Substitutions in a minibinder against a CHRD domain-containing protein from Pedobacter

The target is a CHRD domain-containing protein from Pedobacter, and the binder is a minibinder of 73 residues. The covered surface consists largely of target strands and has three zones. At one edge, K13, K14, E15, V16 and Y17 form a charged strand that runs into the loop T18 to I23. The middle is greasier, with V48, V50, Y52 and M54 beside the polar D62. At the far side, Y64, R104, E105 and K107 mix an aromatic ring with charges. The structures and the effects on binding reported here all come from computation; none has been measured.

Target sequence: MPVLALLFFSACKKEVYTSEIYIRKQWKVDLSAAKITPTIAGRTDHAVAVLYLMDNNELHYDVYFDQPLQNGDVPGAVKINLGAAGANGAVLIDLKNPAFDTNRESKGSLIIDAQTANALTNQSNYLVVVSQQQAAGLVRGQVNN

Starting design: DEDDEEYYISKMDLESFEVKSEEEALEKIKEIVDEYRKKYGDKVSKNPVYNIFAFSPDRFYVHLPIIYKEKVN

In the starting design, a long first strand of the binder (roughly positions 5 to 18) crosses all three zones. Its beginning pairs backbone to backbone with the target's edge strand, and strands 2 and 3 cover the middle. Each step below tests one substitution on the current template, which is the best design so far.

1. The first step substitutes M to Q at position 12, in strand 1, and the variant comes out far behind the template in the prediction. In the template, M12 lies against Y52, M54 and H60 of the target. With Q12 the model gives no reliable placement of the binder, so there are no new contacts to compare. A likely reason is that a polar amide suits this largely apolar and aromatic patch less well than methionine does. The template stays as it is.

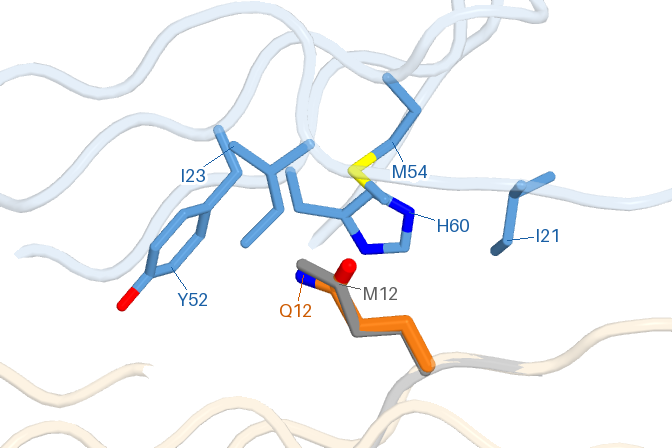
Close-up of M12Q laid onto the earlier design's pose, with the old side chain in gray, the new one in orange and target residues I21, I23, Y52, M54 and H60 in blue. Only one of the repeated predictions is pictured each time, with dashes for its possible hydrogen bonds; the discussion ignores those that don't recur across predictions.

2. The second step returns to position 12, now with M to R. The predicted effect is strongly negative. The same methionine contacts with Y52, M54 and H60 are at stake, and again no dependable pose emerges for the variant. Arginine is long enough to cover a surface, but it carries a positive charge, which probably sits poorly among these side chains. M12 is retained.

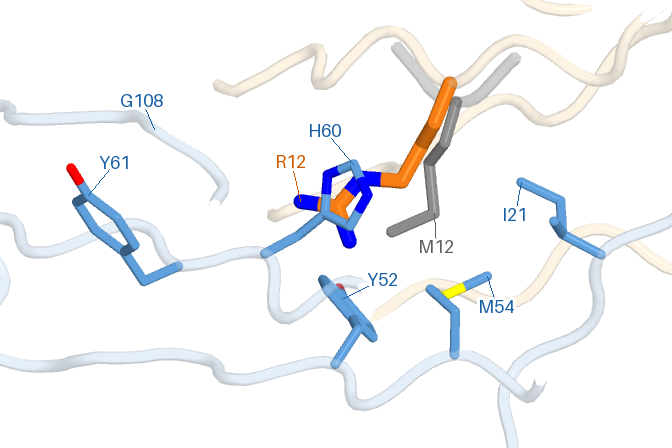
Close-up of M12R laid onto the earlier design's pose, with target residues I21, Y52, M54, H60, Y61 and G108.

3. At position 16, towards the end of strand 1, S is replaced by N, a substitution predicted to be severely damaging. S16 hydrogen-bonds to the target's E105 and K107. N16 keeps E105 but exchanges K107 for D62. Elsewhere, L14 loses its contact with Y52 and its backbone hydrogen bond to K107, and the salt bridge from E6 to K13 disappears. Asparagine is larger than serine, and the extra bulk may disturb this stretch of the strand. The template is unchanged.

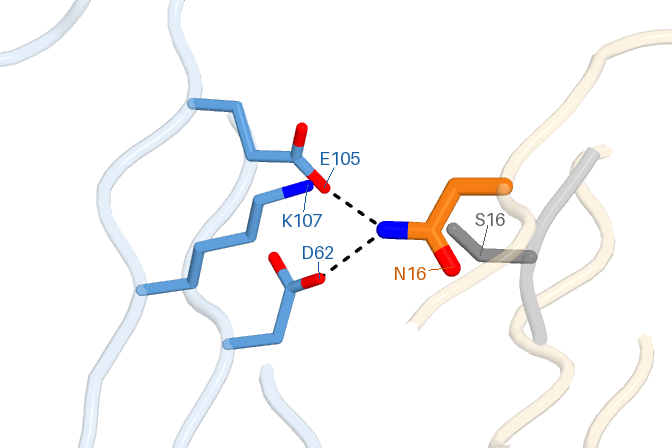
Close-up of S16N, with target residues D62, E105 and K107.

4. Step four substitutes E to Y at position 5, at the start of strand 1, and the variant scores above the template. E5 touches only V16 of the target, whereas Y5 lies against both K14 and V16. K43 also gains a contact with Y17, while E6 loses its salt bridge with K13. The larger aromatic side chain plausibly covers more of the target's edge strand than glutamate does, which may outweigh the lost charge pair. E5Y is carried forward, and the design containing it becomes the template.

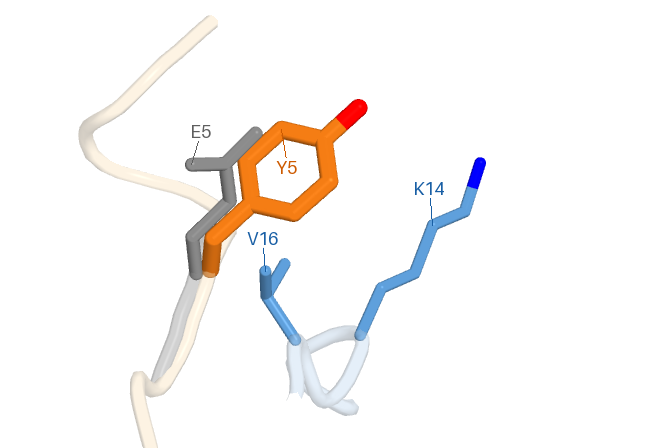
Close-up of E5Y, with target residues K14 and V16.

5. I to S at position 9, in strand 1, leaves the prediction essentially level with the new template. I9 only grazes T18 of the target, and S9 does little more, brushing T18 and S19. The contact between K43 and Y17 is lost without visible cost. With so little contact on either side of the change, the side chain here probably contributes little. I9 stays in the template.

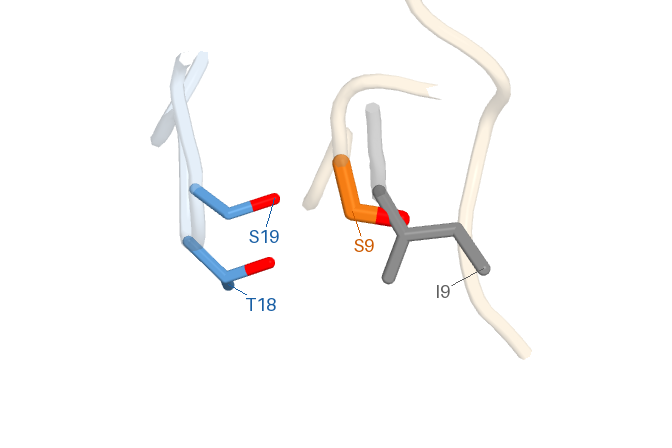
Close-up of I9S, with target residues T18 and S19.

6. The substitution of E to D at position 15, also in strand 1, is predicted to impair binding. Both side chains have the same charge, and both make only marginal contact with the target's K107. The one recorded difference is that the neighbouring L14 no longer rests against K107. Aspartate is shorter by one carbon, but the contacts do not really explain the result. E15 is kept.

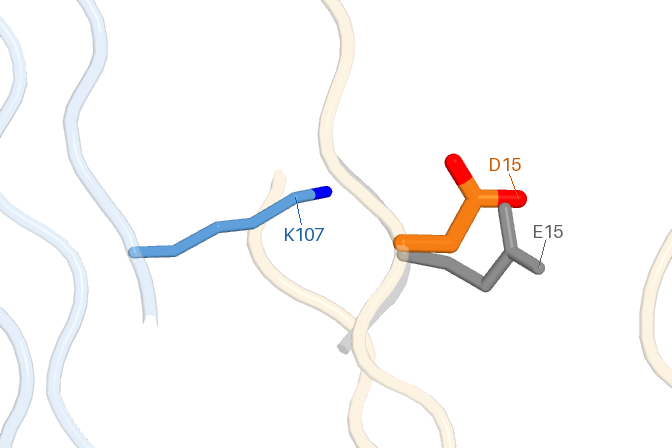
Close-up of E15D, with target residue K107.

7. In strand 2, F to L at position 53 scores below the template. F53 spans K28, V48 and V50 in the middle of the target surface, and L53 reaches only V48. The backbone hydrogen bond from I52 to K28 goes as well, as do contacts from L14 to K107 and from E18 to Y64. New contacts from L14 to D62, P65 to I23 and I67 to M54 do not make up the difference. Leucine's smaller, non-aromatic side chain probably covers this patch less completely. The template keeps F53.

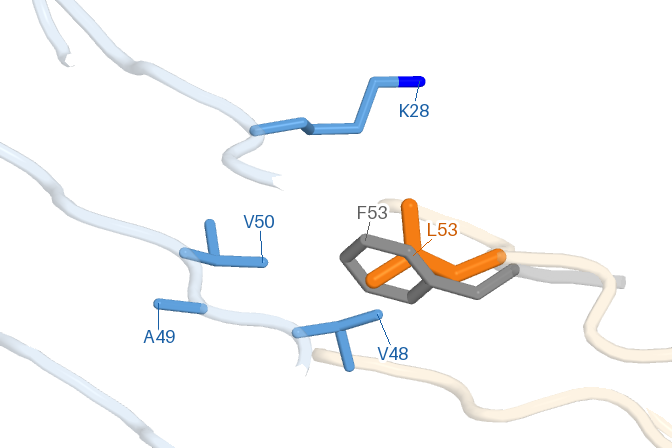
Close-up of F53L, with target residues K28, V48, A49 and V50.

8. E to D at position 18, at the end of strand 1, comes out behind in the prediction. E18 both hydrogen-bonds to the target's Y64 and lies against it. D18 keeps the hydrogen bond but loses the closer contact, even though R59 of the binder gains a hydrogen bond to the same tyrosine. The charge is unchanged, so the shorter side chain is the likelier cause. E18 remains.

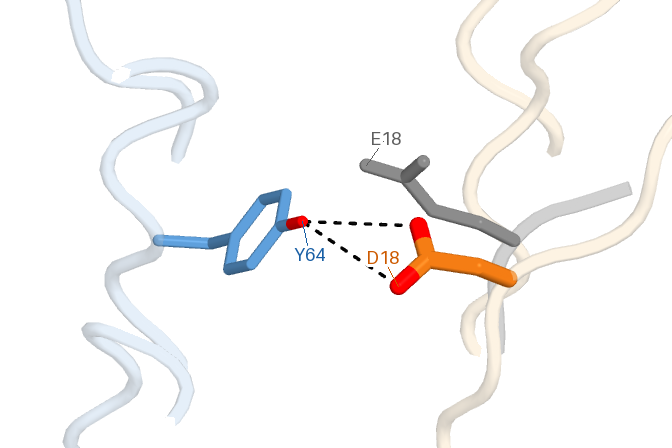
Close-up of E18D, with target residue Y64.

9. Position 53 is tested again, this time with F to M, and the model places the variant far below the template. M53 still touches K28 and V48 but not V50. The backbone hydrogen bond from I52 to K28 is lost here too, together with contacts from E18 to Y64 and Y61 to V48; L14 gains D62. Methionine is flexible and has no ring, and like leucine it seems a poor stand-in for phenylalanine. F53 stays.

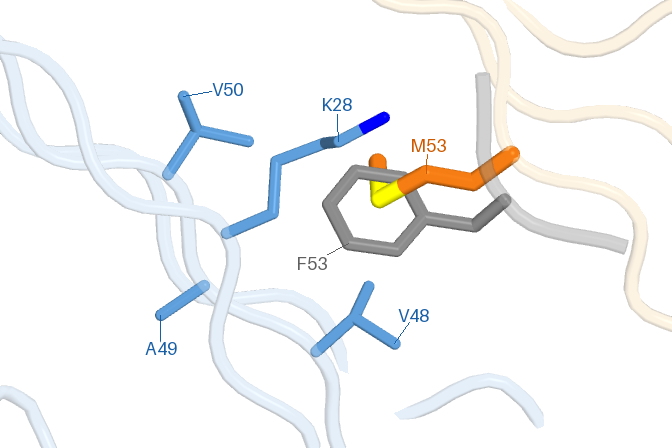
Close-up of F53M, with target residues K28, V48, A49 and V50.

10. H to S at position 63, in strand 3, is predicted to be advantageous. H63 lies against V50, Y52 and D62 and hydrogen-bonds to the last two. S63 retains those hydrogen bonds and the contact with V50, and its backbone adds a hydrogen bond to Y52. Around it, L14 and Y61 now touch D62, and N51 touches V50; contacts from K43 to Y17 and K69 to E20 are lost. A small polar side chain may serve here because it preserves the hydrogen bonding while taking up less space. H63S joins E5Y in the template.

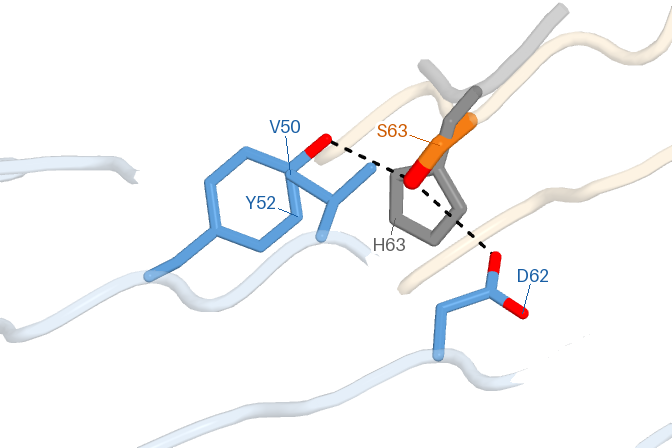
Close-up of H63S, with target residues V50, Y52 and D62.

11. I to Y at position 9 makes no clear difference to the prediction. Like I9, the much larger Y9 merely skims T18 and S19 of the target, while the neighbouring Y7 gains a contact with T18. As with serine at this position, the side chain appears to have little to work against. The template does not change.

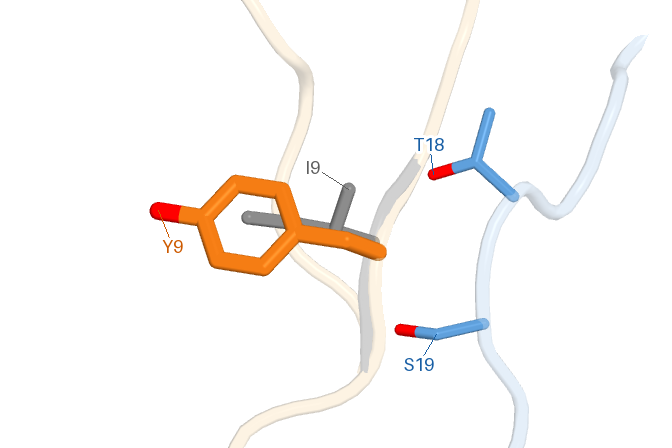
Close-up of I9Y, with target residues T18 and S19.

12. At position 14, in strand 1, L to Y is predicted to be highly damaging. This is not for want of contacts: Y14 retains Y52, D62 and K107 of the target, adds Y61, and keeps the backbone hydrogen bond to K107. The only listed loss is the backbone hydrogen bond from S63 to Y52. The bulk of tyrosine may strain this spot, but the contacts alone do not account for so large a drop. L14 is retained.

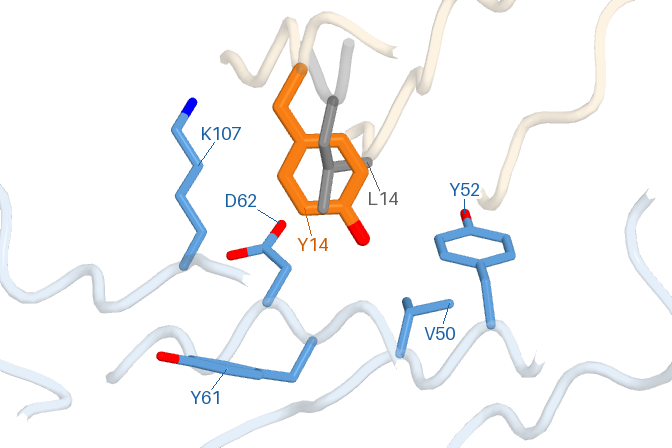
Close-up of L14Y, with target residues V50, Y52, Y61, D62 and K107.

13. D to I at position 4, in the loop before strand 1, is predicted to be tolerated, with no real change either way. D4 pairs with the target's K14 through the backbone alone. I4 keeps that pairing, extends it to C12 and touches A11. D3 now forms a salt bridge with K14, and E6 forms one with K13, yet these additions bring no predicted gain. D4 stays in the template.

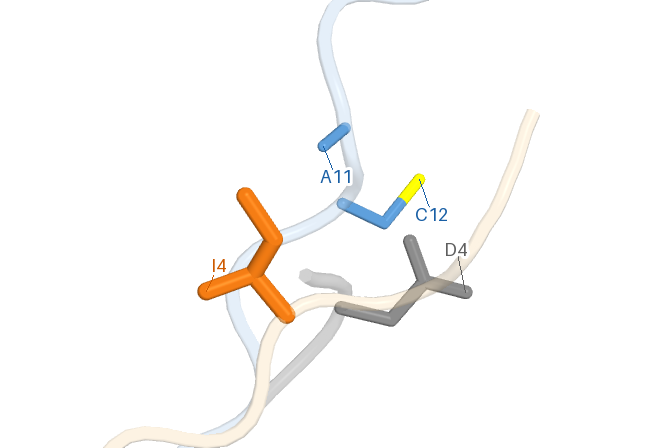
Close-up of D4I, with target residues A11 and C12.

14. L to S at position 14 scores level with the template. S14 gives up the leucine's contacts with Y52, D62 and K107 but retains the backbone hydrogen bond to K107. S63 also loses its backbone hydrogen bond to Y52 and its hydrogen bond to D62. A small side chain is evidently acceptable to the model here, which fits the idea that bulk was the trouble with tyrosine. L14 remains.

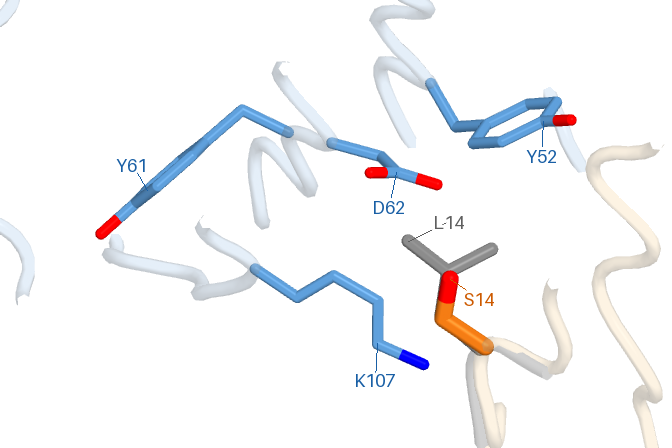
Close-up of L14S, with target residues Y52, Y61, D62 and K107.

15. K to Y at position 43, in a loop, is predicted to impair binding. K43 forms a salt bridge with the target's E15, whereas the uncharged Y43 just grazes V16. The two S63 hydrogen bonds lost in the previous step are lost here as well, and there they cost nothing overall. The missing positive charge opposite E15 may therefore contribute, though one variant cannot settle it. K43 is kept.

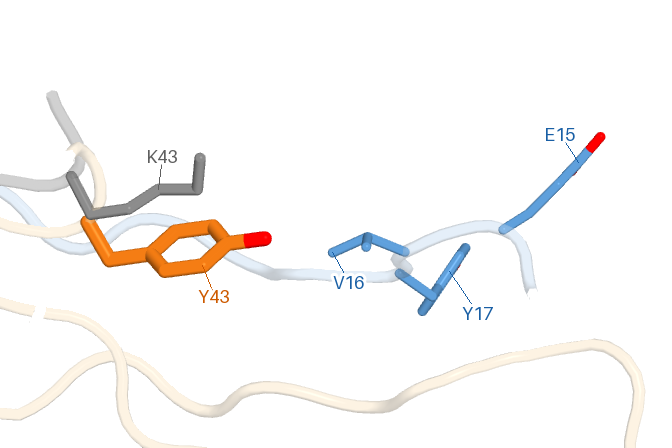
Close-up of K43Y, with target residues E15, V16 and Y17.

16. Y to I at position 8, in strand 1, brings no appreciable change in the prediction. I8 still lies against E15 and Y17 of the target and keeps its backbone pairing with V16 and T18, losing only one additional backbone hydrogen bond to T18. The salt bridge between K43 and E15 also disappears, so that loss alone need not be costly. An apolar side chain seems able to replace the aromatic one here. The template is unaltered.

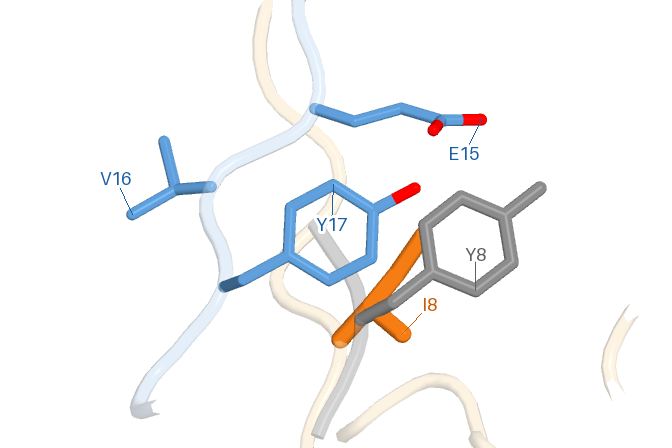
Close-up of Y8I, with target residues E15, V16 and Y17.

17. Position 4 is revisited with D to A, and the result is indistinguishable from the template. The backbone pairing with K14 survives, and K69 gains a salt bridge with E20. Since D4 makes no side-chain contact with the target, removing its charge probably has little to disturb. D4 stays.

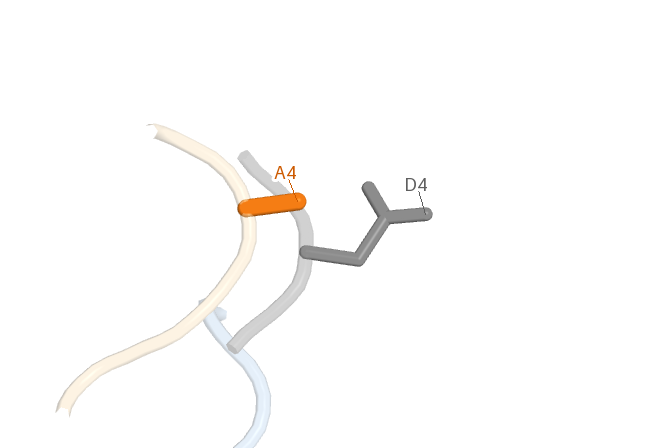
Close-up of D4A, with no target residue near enough to be drawn.

18. F to N at position 55, in strand 2, falls below the template. F55 lies against V48, Y64 and D66 of the target. N55 gains a hydrogen bond to Y64 and still touches D66 but abandons V48. Further off, L14 loses D62 and K107, and Y8 loses a backbone hydrogen bond to T18. A small polar side chain probably replaces the broad apolar face of phenylalanine poorly. F55 is retained.

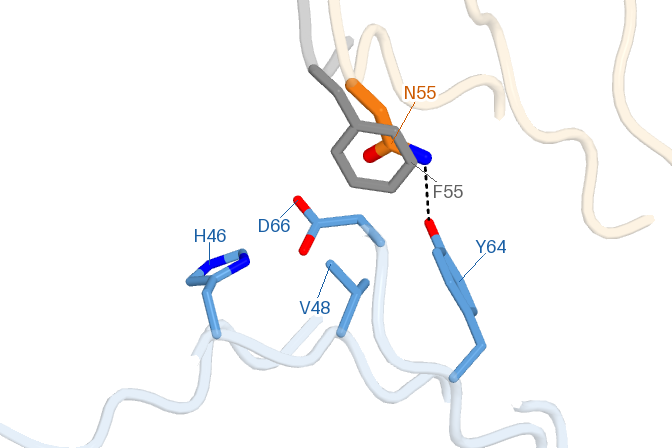
Close-up of F55N, with target residues H46, V48, Y64 and D66.

19. The last step, I to V at position 9, is predicted to be neutral. V9 makes a fuller contact with T18 than I9 does, and K69 gains a salt bridge with E20, while Y8 loses a backbone hydrogen bond to T18 and I67 loses I23. These small exchanges appear to balance. The template stands.

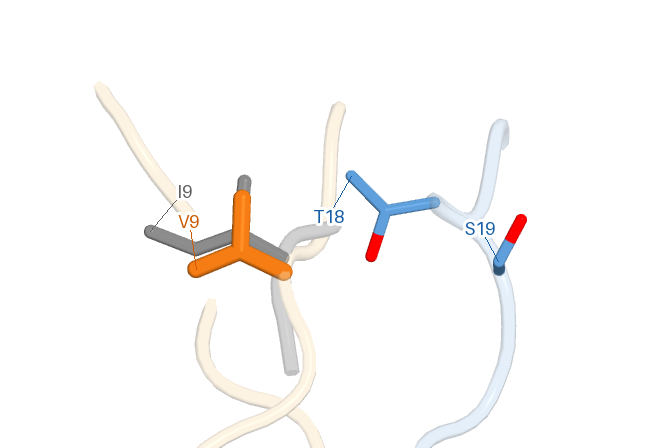
Close-up of I9V, with target residues T18 and S19.

The best design overall is thus the one from step 10, which carries E5Y and H63S. It is predicted to bind far better than the starting design.

Final design: DEDDYEYYISKMDLESFEVKSEEEALEKIKEIVDEYRKKYGDKVSKNPVYNIFAFSPDRFYVSLPIIYKEKVN

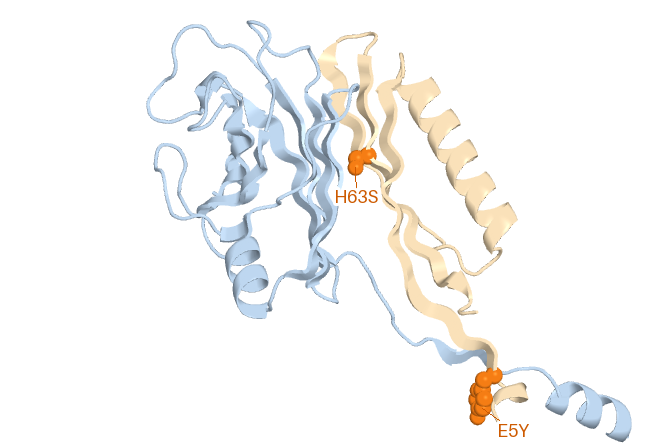
The whole final complex, with the target in pale blue, the binder in pale orange and the side chains that differ from the start as orange spheres.

What this target wants from a binder

The predictions favor an apolar core over the middle of the target. Position 12 should hold methionine against Y52, M54 and H60, since neither a polar nor a positively charged replacement is accepted. Position 53 should stay phenylalanine over K28, V48 and V50, because leucine and methionine both fall short, and phenylalanine at 55 is preferred to asparagine.

Around that core, small or exactly sized polar groups are favored. Serine suits position 16, near E105 and K107, and position 63, near Y52 and D62. Glutamate is preferred to aspartate at 18, facing Y64, and at 15, where the reason remains unclear. On the target's edge strand, tyrosine at position 5 is favored over K14 and V16. Lysine at 43 is preferred to tyrosine, though its salt bridge with E15 does not seem decisive.

Positions 4 and 9 tolerate every side chain tried, and position 8 accepts isoleucine, so these are places where other design needs could be met. Position 14 accepts serine but not tyrosine. The predictions therefore advise against polar or charged groups at position 12, loss of the aromatic ring at 53 or 55, and added bulk at 14 or 16. They also show that more contacts do not guarantee a better design.